# Substitutions in an antibody Fv directed at a ricin B lectin domain

The surface covered by the binder was a patch of strands and adjoining loops, mixing charged, polar and hydrophobic side chains, on a ricin B lectin domain-containing protein from Scleroderma citrinum Foug A. All structures and binding effects described here were computed, not measured.

Target: MSNTSDLRDGPYFIWSEGHTPLNLCGSPPEQPVVAFNDGGRGFNVRKINGPPNTYLLSEGHTSFIQDVTGNVVLDAKPNTQPQLWVITPHGEDKYTVVKEGTILAWTDPGGPAGCERELHLTELNPIRPEVLFEFRPIFE

Starting Fv: VH: DVQLQESGPGLVKPSQSLSLTCTVTGYSITSGDEWNWIRQFPGNELEWMGYIDYDGDTAYNPSLKSRISITRDTSKNQFFLQLNPVTTEDTATYYCARLDRYRDILDYWGQGTLVTVSA VL: DIKMTQSPSLMSASPGEKVTMTCSASSSSILVYWYQQKPRSSPKPWIYLISNLASGVPARFSGSGSGTSYSLTISSMEAEDAATYYCQQFYGDLRTFGAGTKLEIK

Predicted complex (target, then binder):
């Protein structure tokens, strides 16, 4: 059993365990991250050296995936300090994504794909399908 | 192998326009990344001037926004800097550089070209 | 008004000495980067996102910091490390460089 993430720096499509790609709805500067079954969105994944399995998640270098009041959003507000995410493998190319310094994990609520299926944060344990995600690289 | 090279006149008179070309080989400027101009003053201070990205969108340093234009010619794999008008304070070594979109580092730089603004 | 302040502007170290230079940012951010520049050469990426070593950078280099205060450290100085080091911060699309720390070998 390995707790070490093997995600290389670069862009990824991210998929909910239910085989639904993640995308954005709404408009800047806060766009909910949603499970949307038509066209995934690439997110840039960059490892922070030092702490284990810790990553910065962004779109470009101006917008960051953030916890805003318990919801997972792409946050493009000026002067936002980026939050960090602990991304841990759980076998079969599945990962949990936990807000650094907490036990709160990305959670797909399920239901019909679309803008109303917003990712939010719940306690990681027990490990269950709604907290598992696939990272599919988009390399040059 | 990605390479960038600056070219253009080394001497420009005050109130005129500075025009520089960056020629890129080994990577298409439409394939990705941001294509930047950065200058280094005689005291070695670095200043980011602006970029044109792979889609052709631009961003500029606010301190230069009224004077700067960055454009490209994708058929020649080149991008350009125009700074107008210039003063003697624009004397610097001008670099073009690629910002790698994976790590947001300026990973490839040209050799730099000295531009002197003098009467 | 985004500014990065590097300290010291000039320093010397003997081979084997531990070297630390600092960079203060006017805005808190983890988007802090370091570049090395040798005479007659363009800058090279050195450290990205505070503490990640760029390709080819020796393991004796490290980066650290948080908030508005960041450091580059060389655990044991070597002659090839003599160079000017620039810190850099992103603020949206704006990139702001520090004035540089020139490191000389004694």
């Amino acid at each position: 059993m390995s707790n070490t993430s093997d995600l290389r720096d670069g862009p990824y499509f991210i998929w909910s365990e239910g085989h639904t790609p993640l995308n954005l709805c709404g408009s800047p500067p806060e766009q909910p991250v949603v499970a949307f079954n038509d066209g995934g969105r690439g997110f840039n994944v960059r490892k922070i050296n030092g702490p284990p399995n810790t990553y910065l998640l962004s779109e470009g270098h101006t917008s960051f995936i953030q916890d805003v009041t318990g919801n997972v959003v792409l946050d493009a507000k000026p002067n936002t300090q980026p939050q960090l995410w602990v991304i841990t493998p759980h076998g079969e190319d599945k990962y949990t994504v936990v807000k650094e310094g907490t036990i709160l994990a990305w959670t797909d609520p399920g239901g019909p794909a679309g803008c109303e299926r917003e990712l939010h944060l719940t306690e990681l344990n027990p490990i269950r399908p709604e907290v598992l995600f696939e990272f599919r690289p988009i390399f040059e | 192998d990605v390479q960038l090279q600056e070219s253009g006149p080394g001497l420009v008179k005050p109130s005129q326009s500075l025009s520089l070309t960056c020629t890129v080989t080994g990577y298409s400027i439409t394939s990705g990344d941001e294509w930047n101009w950065i200058r280094q003053f005689p005291g070695n201070e670095l200043e980011w001037m602006g970029y044109i990205d792979y889609d052709g969108d631009t961003a500029y340093n606010p301190s230069l926004k009224s004077r700067i234009s960055i454009t490209r010619d994708t058929s020649k794999n080149q991008f350009f800097l125009q700074l107008n008008p210039v003063t003697t304070e624009d004397t610097a070594t001008y670099y073009c550089a690629r910002l790698d979109r994976y790590r947001d580092i300026l990973d490839y730089w040209g050799q730099g070209t000295l531009v002197t603004v003098s009467a | 008004d985004i500014k990065m302040t590097q300290s010291p502007s000039l320093m010397s170290a003997s081979p084997g000495e531990k070297v630390t230079m600092t960079c203060s940012a006017s805005s808190s951010s983890i988007l802090v980067y370091w570049y090395q520049q040798k005479p007659r050469s363009s800058p090279k990426p050195w450290i990205y996102l505070i503490s990640n070593l760029a390709s080819g950078v020796p393991a004796r280099f490290s980066g650290s910091g948080s908030g508005t205060s960041y450091s580059l450290t060389i655990s044991s100085m070597e002659a090839e490390d003599a160079a000017t080091y620039y810190c850099q911060q992103f603020y949206g699309d704006l990139r702001t460089f520090g004035a540089g720390t020139k490191l000389e070998i004694k």

Binder residues are marked HC (heavy chain) or LC (light chain), and unmarked residues belong to the target. Numbering is sequential along each chain. Each step was built on and compared with the reference, the best design up to that point.

## Step 1: HC p.Tyr27Asn + LC p.Asn52Lys + LC p.Phe90Thr

The predicted consequence of these substitutions was worse binding, and the reference was kept. LC Asn52 in CDR-L2 had hydrogen-bonded to the backbone of Lys47 and Asn49, LC Phe90 had rested against His61, and HC Tyr27 had lacked a steady contact. The variant could not be placed reliably, so no single cause was evident.

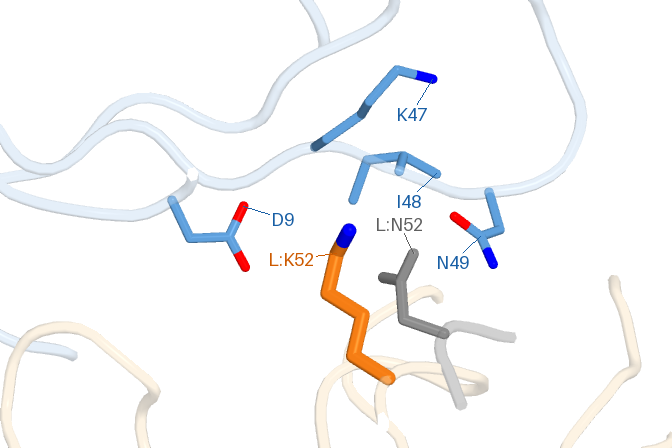
LC p.Asn52Lys is shown near Lys47 and Asn49, with the old side chain gray, the new one orange and target residues blue. In every panel, a dashed line is a polar contact in that particular model; the text counts only contacts that most of the models share.

## Step 2: LC p.Ser29Leu

With this substitution, the binder was expected to bind less strongly, and the starting design remained the reference. LC Ser29 in CDR-L1 had made no stable contact and the variant's position was uncertain, so contacts did not explain the loss.

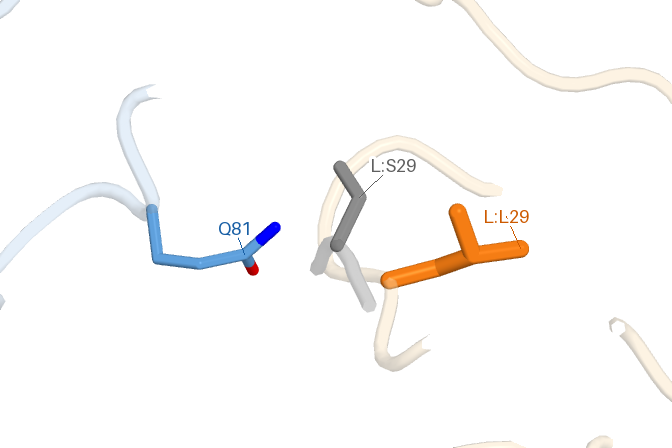
LC p.Ser29Leu is shown with Gln81.

## Step 3: HC p.Tyr102Val + LC p.Ser28His + LC p.Phe90Leu

This combination amounted to a predicted improvement and became the reference. In CDR-H3, HC Tyr102 had lain against Gly10 and Pro11 and hydrogen-bonded to the Glu140 backbone. The smaller valine sat against Asp9 and Gly10, keeping the backbone hydrogen bond to Asn44.

LC His28 packed against Gln81 and bonded to it through its own backbone, where serine had only grazed it. LC Leu90 preserved the packing against His61. Elsewhere, LC Tyr33 lost its hydrogen bond to Arg46, and LC Asp93 replaced LC Arg95 as a partner of His61. A closer fit at either target loop may have helped, but the effects were not separated.

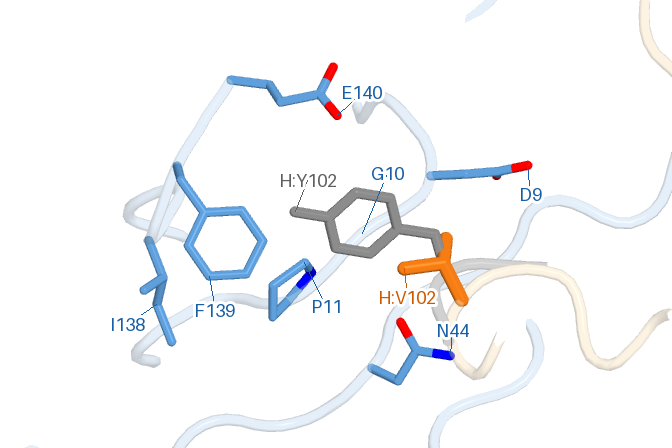
HC p.Tyr102Val is shown with Asp9, Gly10, Pro11, Asn44 and Glu140.

## Step 4: LC p.Val32Met

In the model, this variant seemed to bind about as strongly as the reference and was not adopted. Neither side chain engaged the target steadily, which probably explained the tolerance, although some contacts shifted elsewhere.

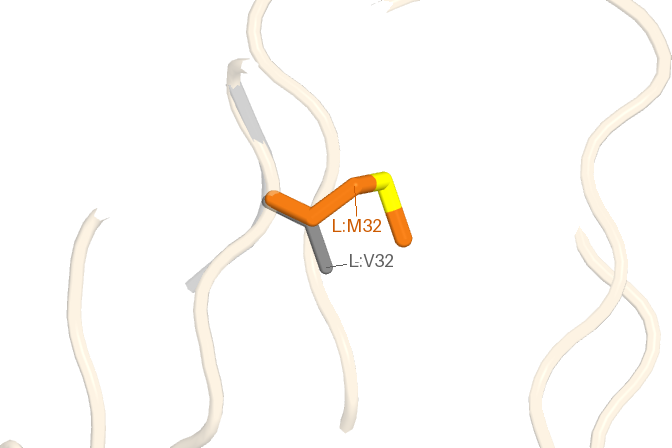
LC p.Val32Met is shown, with no target residue near enough to draw.

## Step 5: HC p.Asp104Gly + LC p.Ile30Val

Owing to this pair, the modelled complex weakened greatly, and both were discarded. HC Asp104 had formed a salt bridge with Arg46 and leaned on His61, while LC Ile30 had contacted Pro82 and Leu84. No dependable structure emerged. Losing the charge pair was a plausible cause, though the shorter valine may also have contributed.

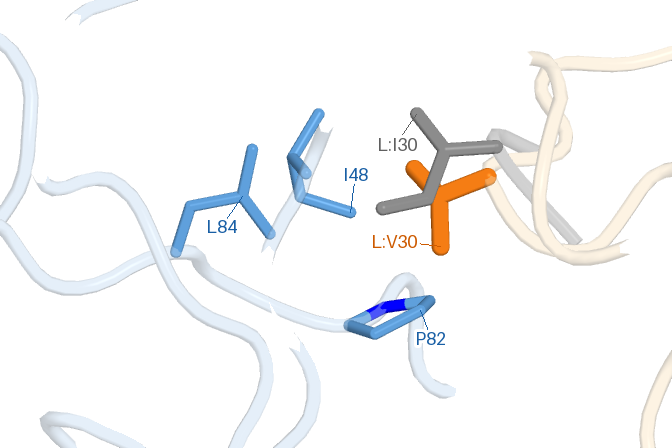
LC p.Ile30Val is overlaid on the earlier design's pose near Ile48, Pro82 and Leu84.

## Step 6: HC p.Tyr51Lys + LC p.Ser29Gln + LC p.Leu49Val

The computed effect on binding was highly unfavorable, leaving the reference unchanged. HC Tyr51 had packed against His61, LC Ser29 had brushed Gln81, and LC Leu49 had covered Arg46, Ile48 and Leu56. The variant's placement was unresolved. Valine may have been too short for that patch, and lysine a poor substitute for an aromatic ring.

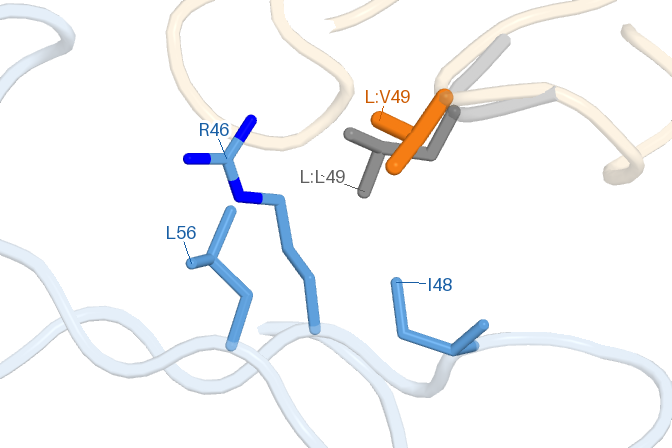
LC p.Leu49Val is overlaid on the earlier design's pose beside Arg46, Ile48 and Leu56.

## Step 7: LC p.Tyr33Glu + LC p.Asn52Gln

The consequence of this pair was much worse predicted binding, and it was dropped. LC Tyr33 had only skimmed Arg46, whereas LC Asn52 had bonded to the Lys47 backbone. The longer glutamine may have misplaced its amide, or the added charge may have been poorly accommodated, but no reliable pose was available to check.

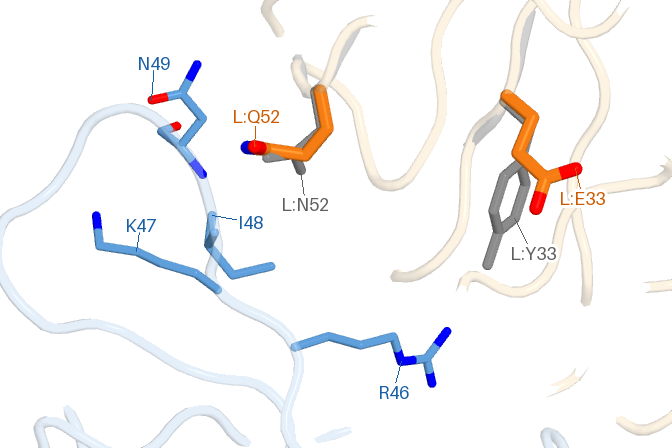
LC p.Tyr33Glu + LC p.Asn52Gln is overlaid on the earlier design's pose along Arg46 to Asn49.

## Step 8: LC p.Ile50Met + LC p.Tyr91Asn

Once given these substitutions, the binder was expected to bind more strongly, and it became the reference. LC Tyr91 had packed against and hydrogen-bonded to Asn79, yet the asparagine made no steady contact, nor did either residue at LC position 50. LC Asn52 regained its bond to the Asn49 backbone. That hinted at a loop adjustment, but the contacts explained little of the gain.

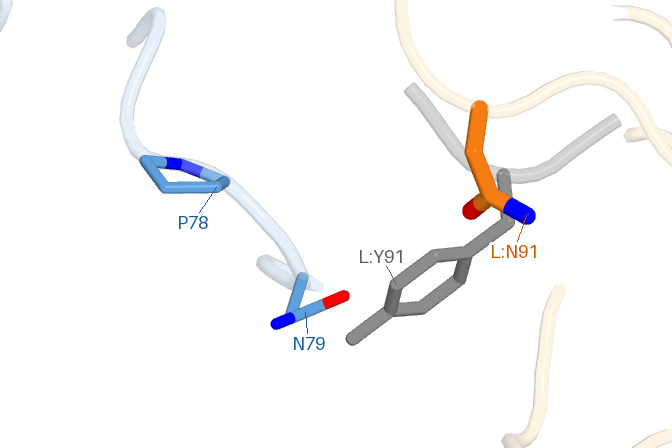
LC p.Tyr91Asn is shown with Pro78 and Asn79.

## Step 9: HC p.Arg103Phe + LC p.Gly92Ala

Overall, this pair was a predicted setback and was not retained. HC Phe103 packed against Asp9, where arginine had lightly touched Asp9 and Arg46. The backbone hydrogen bond of LC position 92 moved from His61 to Thr62, and LC Leu31 lost contact with Pro82. Removing a positive charge near Asp9 or restricting CDR-L3 could each have been costly.

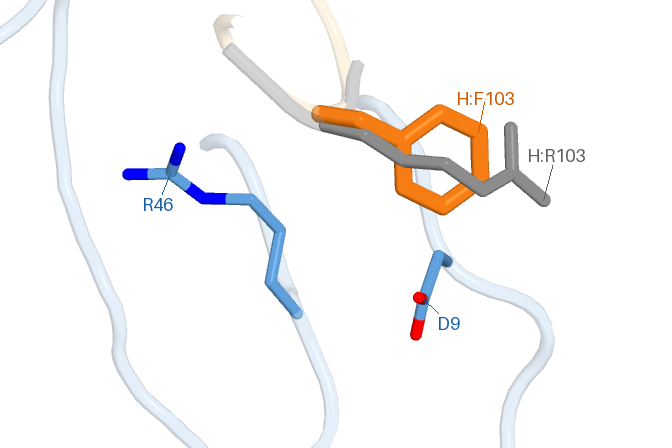
HC p.Arg103Phe is shown with Asp9 and Arg46.

## Step 10: HC p.Arg101Glu

This variant appeared to match the reference in predicted binding and was set aside. The arginine's backbone bond to Asn44 gave way to marginal contact, while HC Asp104 gained a hydrogen bond to His61. Tolerance of a reversed charge suggested that this side chain contributed little.

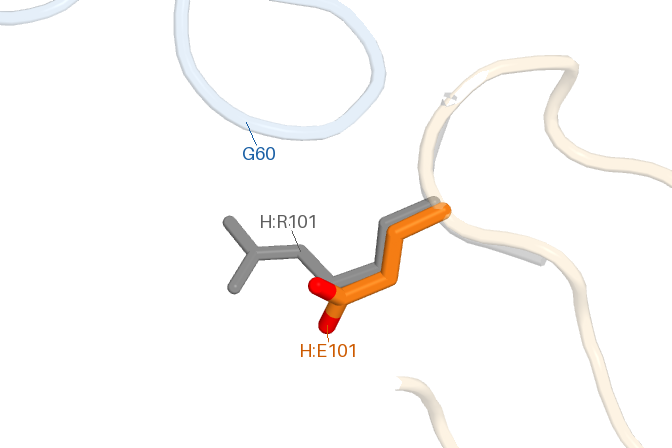
HC p.Arg101Glu is shown with Gly60.

## Step 11: LC p.Gly92Met

As a result of this substitution, the computed complex weakened, and the reference stood. Glycine had bonded through its backbone to His61, whereas methionine did so to Thr62 and also reached Pro78. Since the added packing brought no net benefit, this loop may have needed glycine's small size or flexibility.

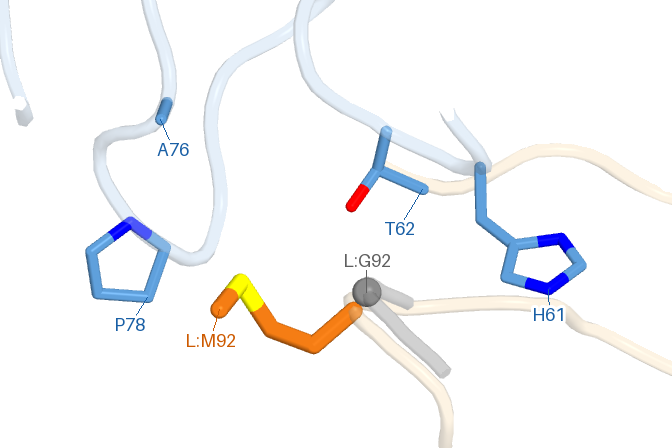
LC p.Gly92Met is shown with His61, Thr62 and Pro78.

## Step 12: HC p.Val102Tyr + LC p.Gly92Glu

The predicted effect was strongly unfavorable, and neither substitution was kept. The restored HC Tyr102 retained the backbone bond to Asn44 but lay against Pro11 and Asn44 instead of Asp9 and Gly10. LC Glu92 lost the bond to His61 and scarcely reached Thr62 and Pro78. Either change could have been responsible.

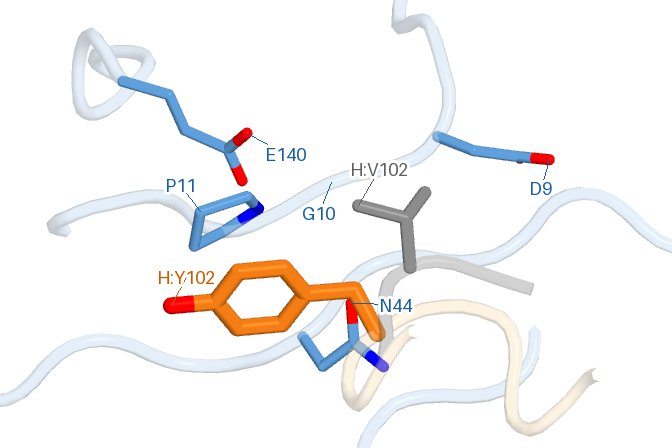
HC p.Val102Tyr is shown with Asp9, Gly10, Pro11 and Asn44.

## Step 13: LC p.Ser29Leu

Here the consequence was a large improvement in predicted binding, and the variant became the reference. Serine had lacked a stable contact, but LC Leu29 bonded through its backbone to Gln81. HC Val102 gained a backbone bond to Arg46, HC Asp104 a hydrogen bond to His61, and LC Ile30 packing against Thr62. HC Arg101 lost its bond to Asn44, and LC Leu31 its contact with Pro82.

Leucine may therefore have acted by reshaping CDR-L1. The same substitution had been unfavorable in step 2, so its benefit apparently depended on those adopted in between.

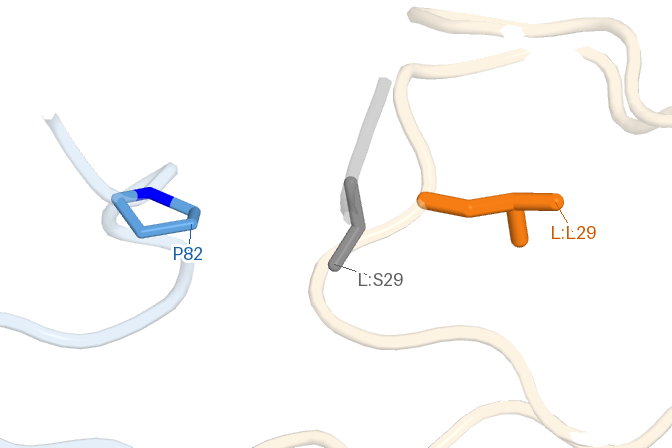
LC p.Ser29Leu is shown with Pro82.

## Step 14: HC p.Asp104Leu + LC p.Gly92Leu + LC p.Asp93Leu

With these leucines, the binder was expected to bind far less strongly, and they were rejected. HC Asp104 had engaged Arg46 and His61, the LC Gly92 backbone had bonded to Thr62, and LC Asp93 had grazed His61. The variant could not be positioned with confidence, but leucine cannot form a salt bridge, and it may also have crowded CDR-L3.

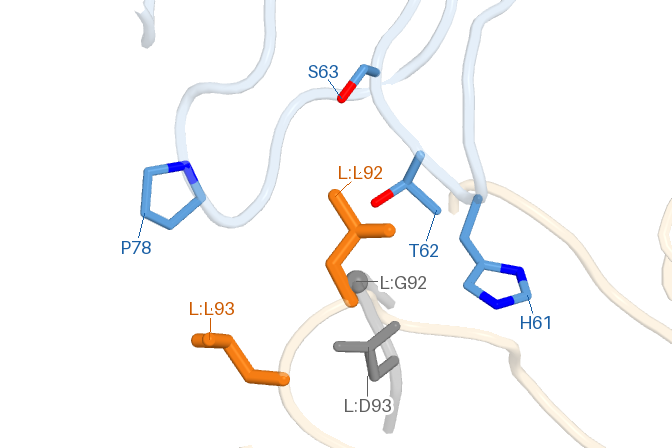
LC p.Gly92Leu + LC p.Asp93Leu is overlaid on the earlier design's pose near His61, Thr62 and Pro78.

## Step 15: HC p.Tyr51Ser + LC p.Asn52Asp + LC p.Asn91Gln

In sum, this set was a large predicted setback, and the reference was retained. LC Asn52 had bonded to the backbone of Lys47 and Asn49, LC Asn91 had by now acquired a hydrogen bond to Asn79, and HC Tyr51 had made slight contact with His61. The new arrangement was uncertain. Aspartate lacks asparagine's side-chain hydrogen-bond donor, which offered one possible explanation.

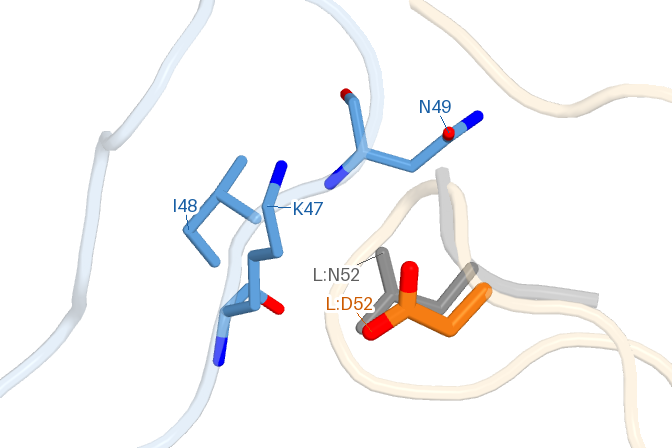
LC p.Asn52Asp is overlaid on the earlier design's pose beside Lys47, Ile48 and Asn49.

## The resulting design

The best design came from step 13 and was predicted to bind far better than the start. It carried HC p.Tyr102Val + LC p.Ser28His + LC p.Ser29Leu + LC p.Ile50Met + LC p.Phe90Leu + LC p.Tyr91Asn, and its interface was modelled with confidence.

Final Fv: VH: DVQLQESGPGLVKPSQSLSLTCTVTGYSITSGDEWNWIRQFPGNELEWMGYIDYDGDTAYNPSLKSRISITRDTSKNQFFLQLNPVTTEDTATYYCARLDRVRDILDYWGQGTLVTVSA VL: DIKMTQSPSLMSASPGEKVTMTCSASSHLILVYWYQQKPRSSPKPWIYLMSNLASGVPARFSGSGSGTSYSLTISSMEAEDAATYYCQQLNGDLRTFGAGTKLEIK

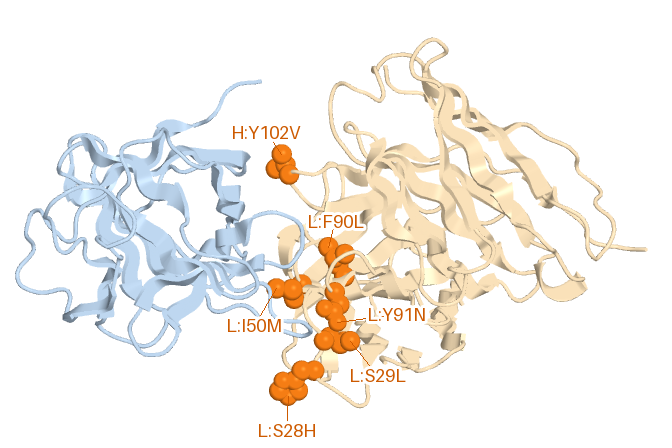
The whole final complex is shown with the target pale blue, the binder pale orange and side chains that differ from the start as orange spheres.

## What the predictions favored

The favored interface paired acidic HC Asp104 with Arg46 and surrounded His61 with that aspartate, HC Glu34 and hydrophobic LC Leu90. Compact HC Val102 fitted against Asp9 and Gly10. Aliphatic LC Ile30 and LC Leu31 covered Thr62 and Phe64, while LC Leu49 lay against Arg46. Short polar LC Ser51 and LC Asn52 bonded along Lys47 to Asn49, and LC Asn91 to Asn79. LC His28 and the LC Leu29 backbone held Gln81, although that leucine helped only in the later background.

The predictions argued against replacing LC Gly92, the clearest case because one such substitution was tested alone. They also disfavored every variant that removed the HC Asp104 charge, shortened LC Leu49, or replaced LC Asn52 or HC Tyr51, though these changes always came with others.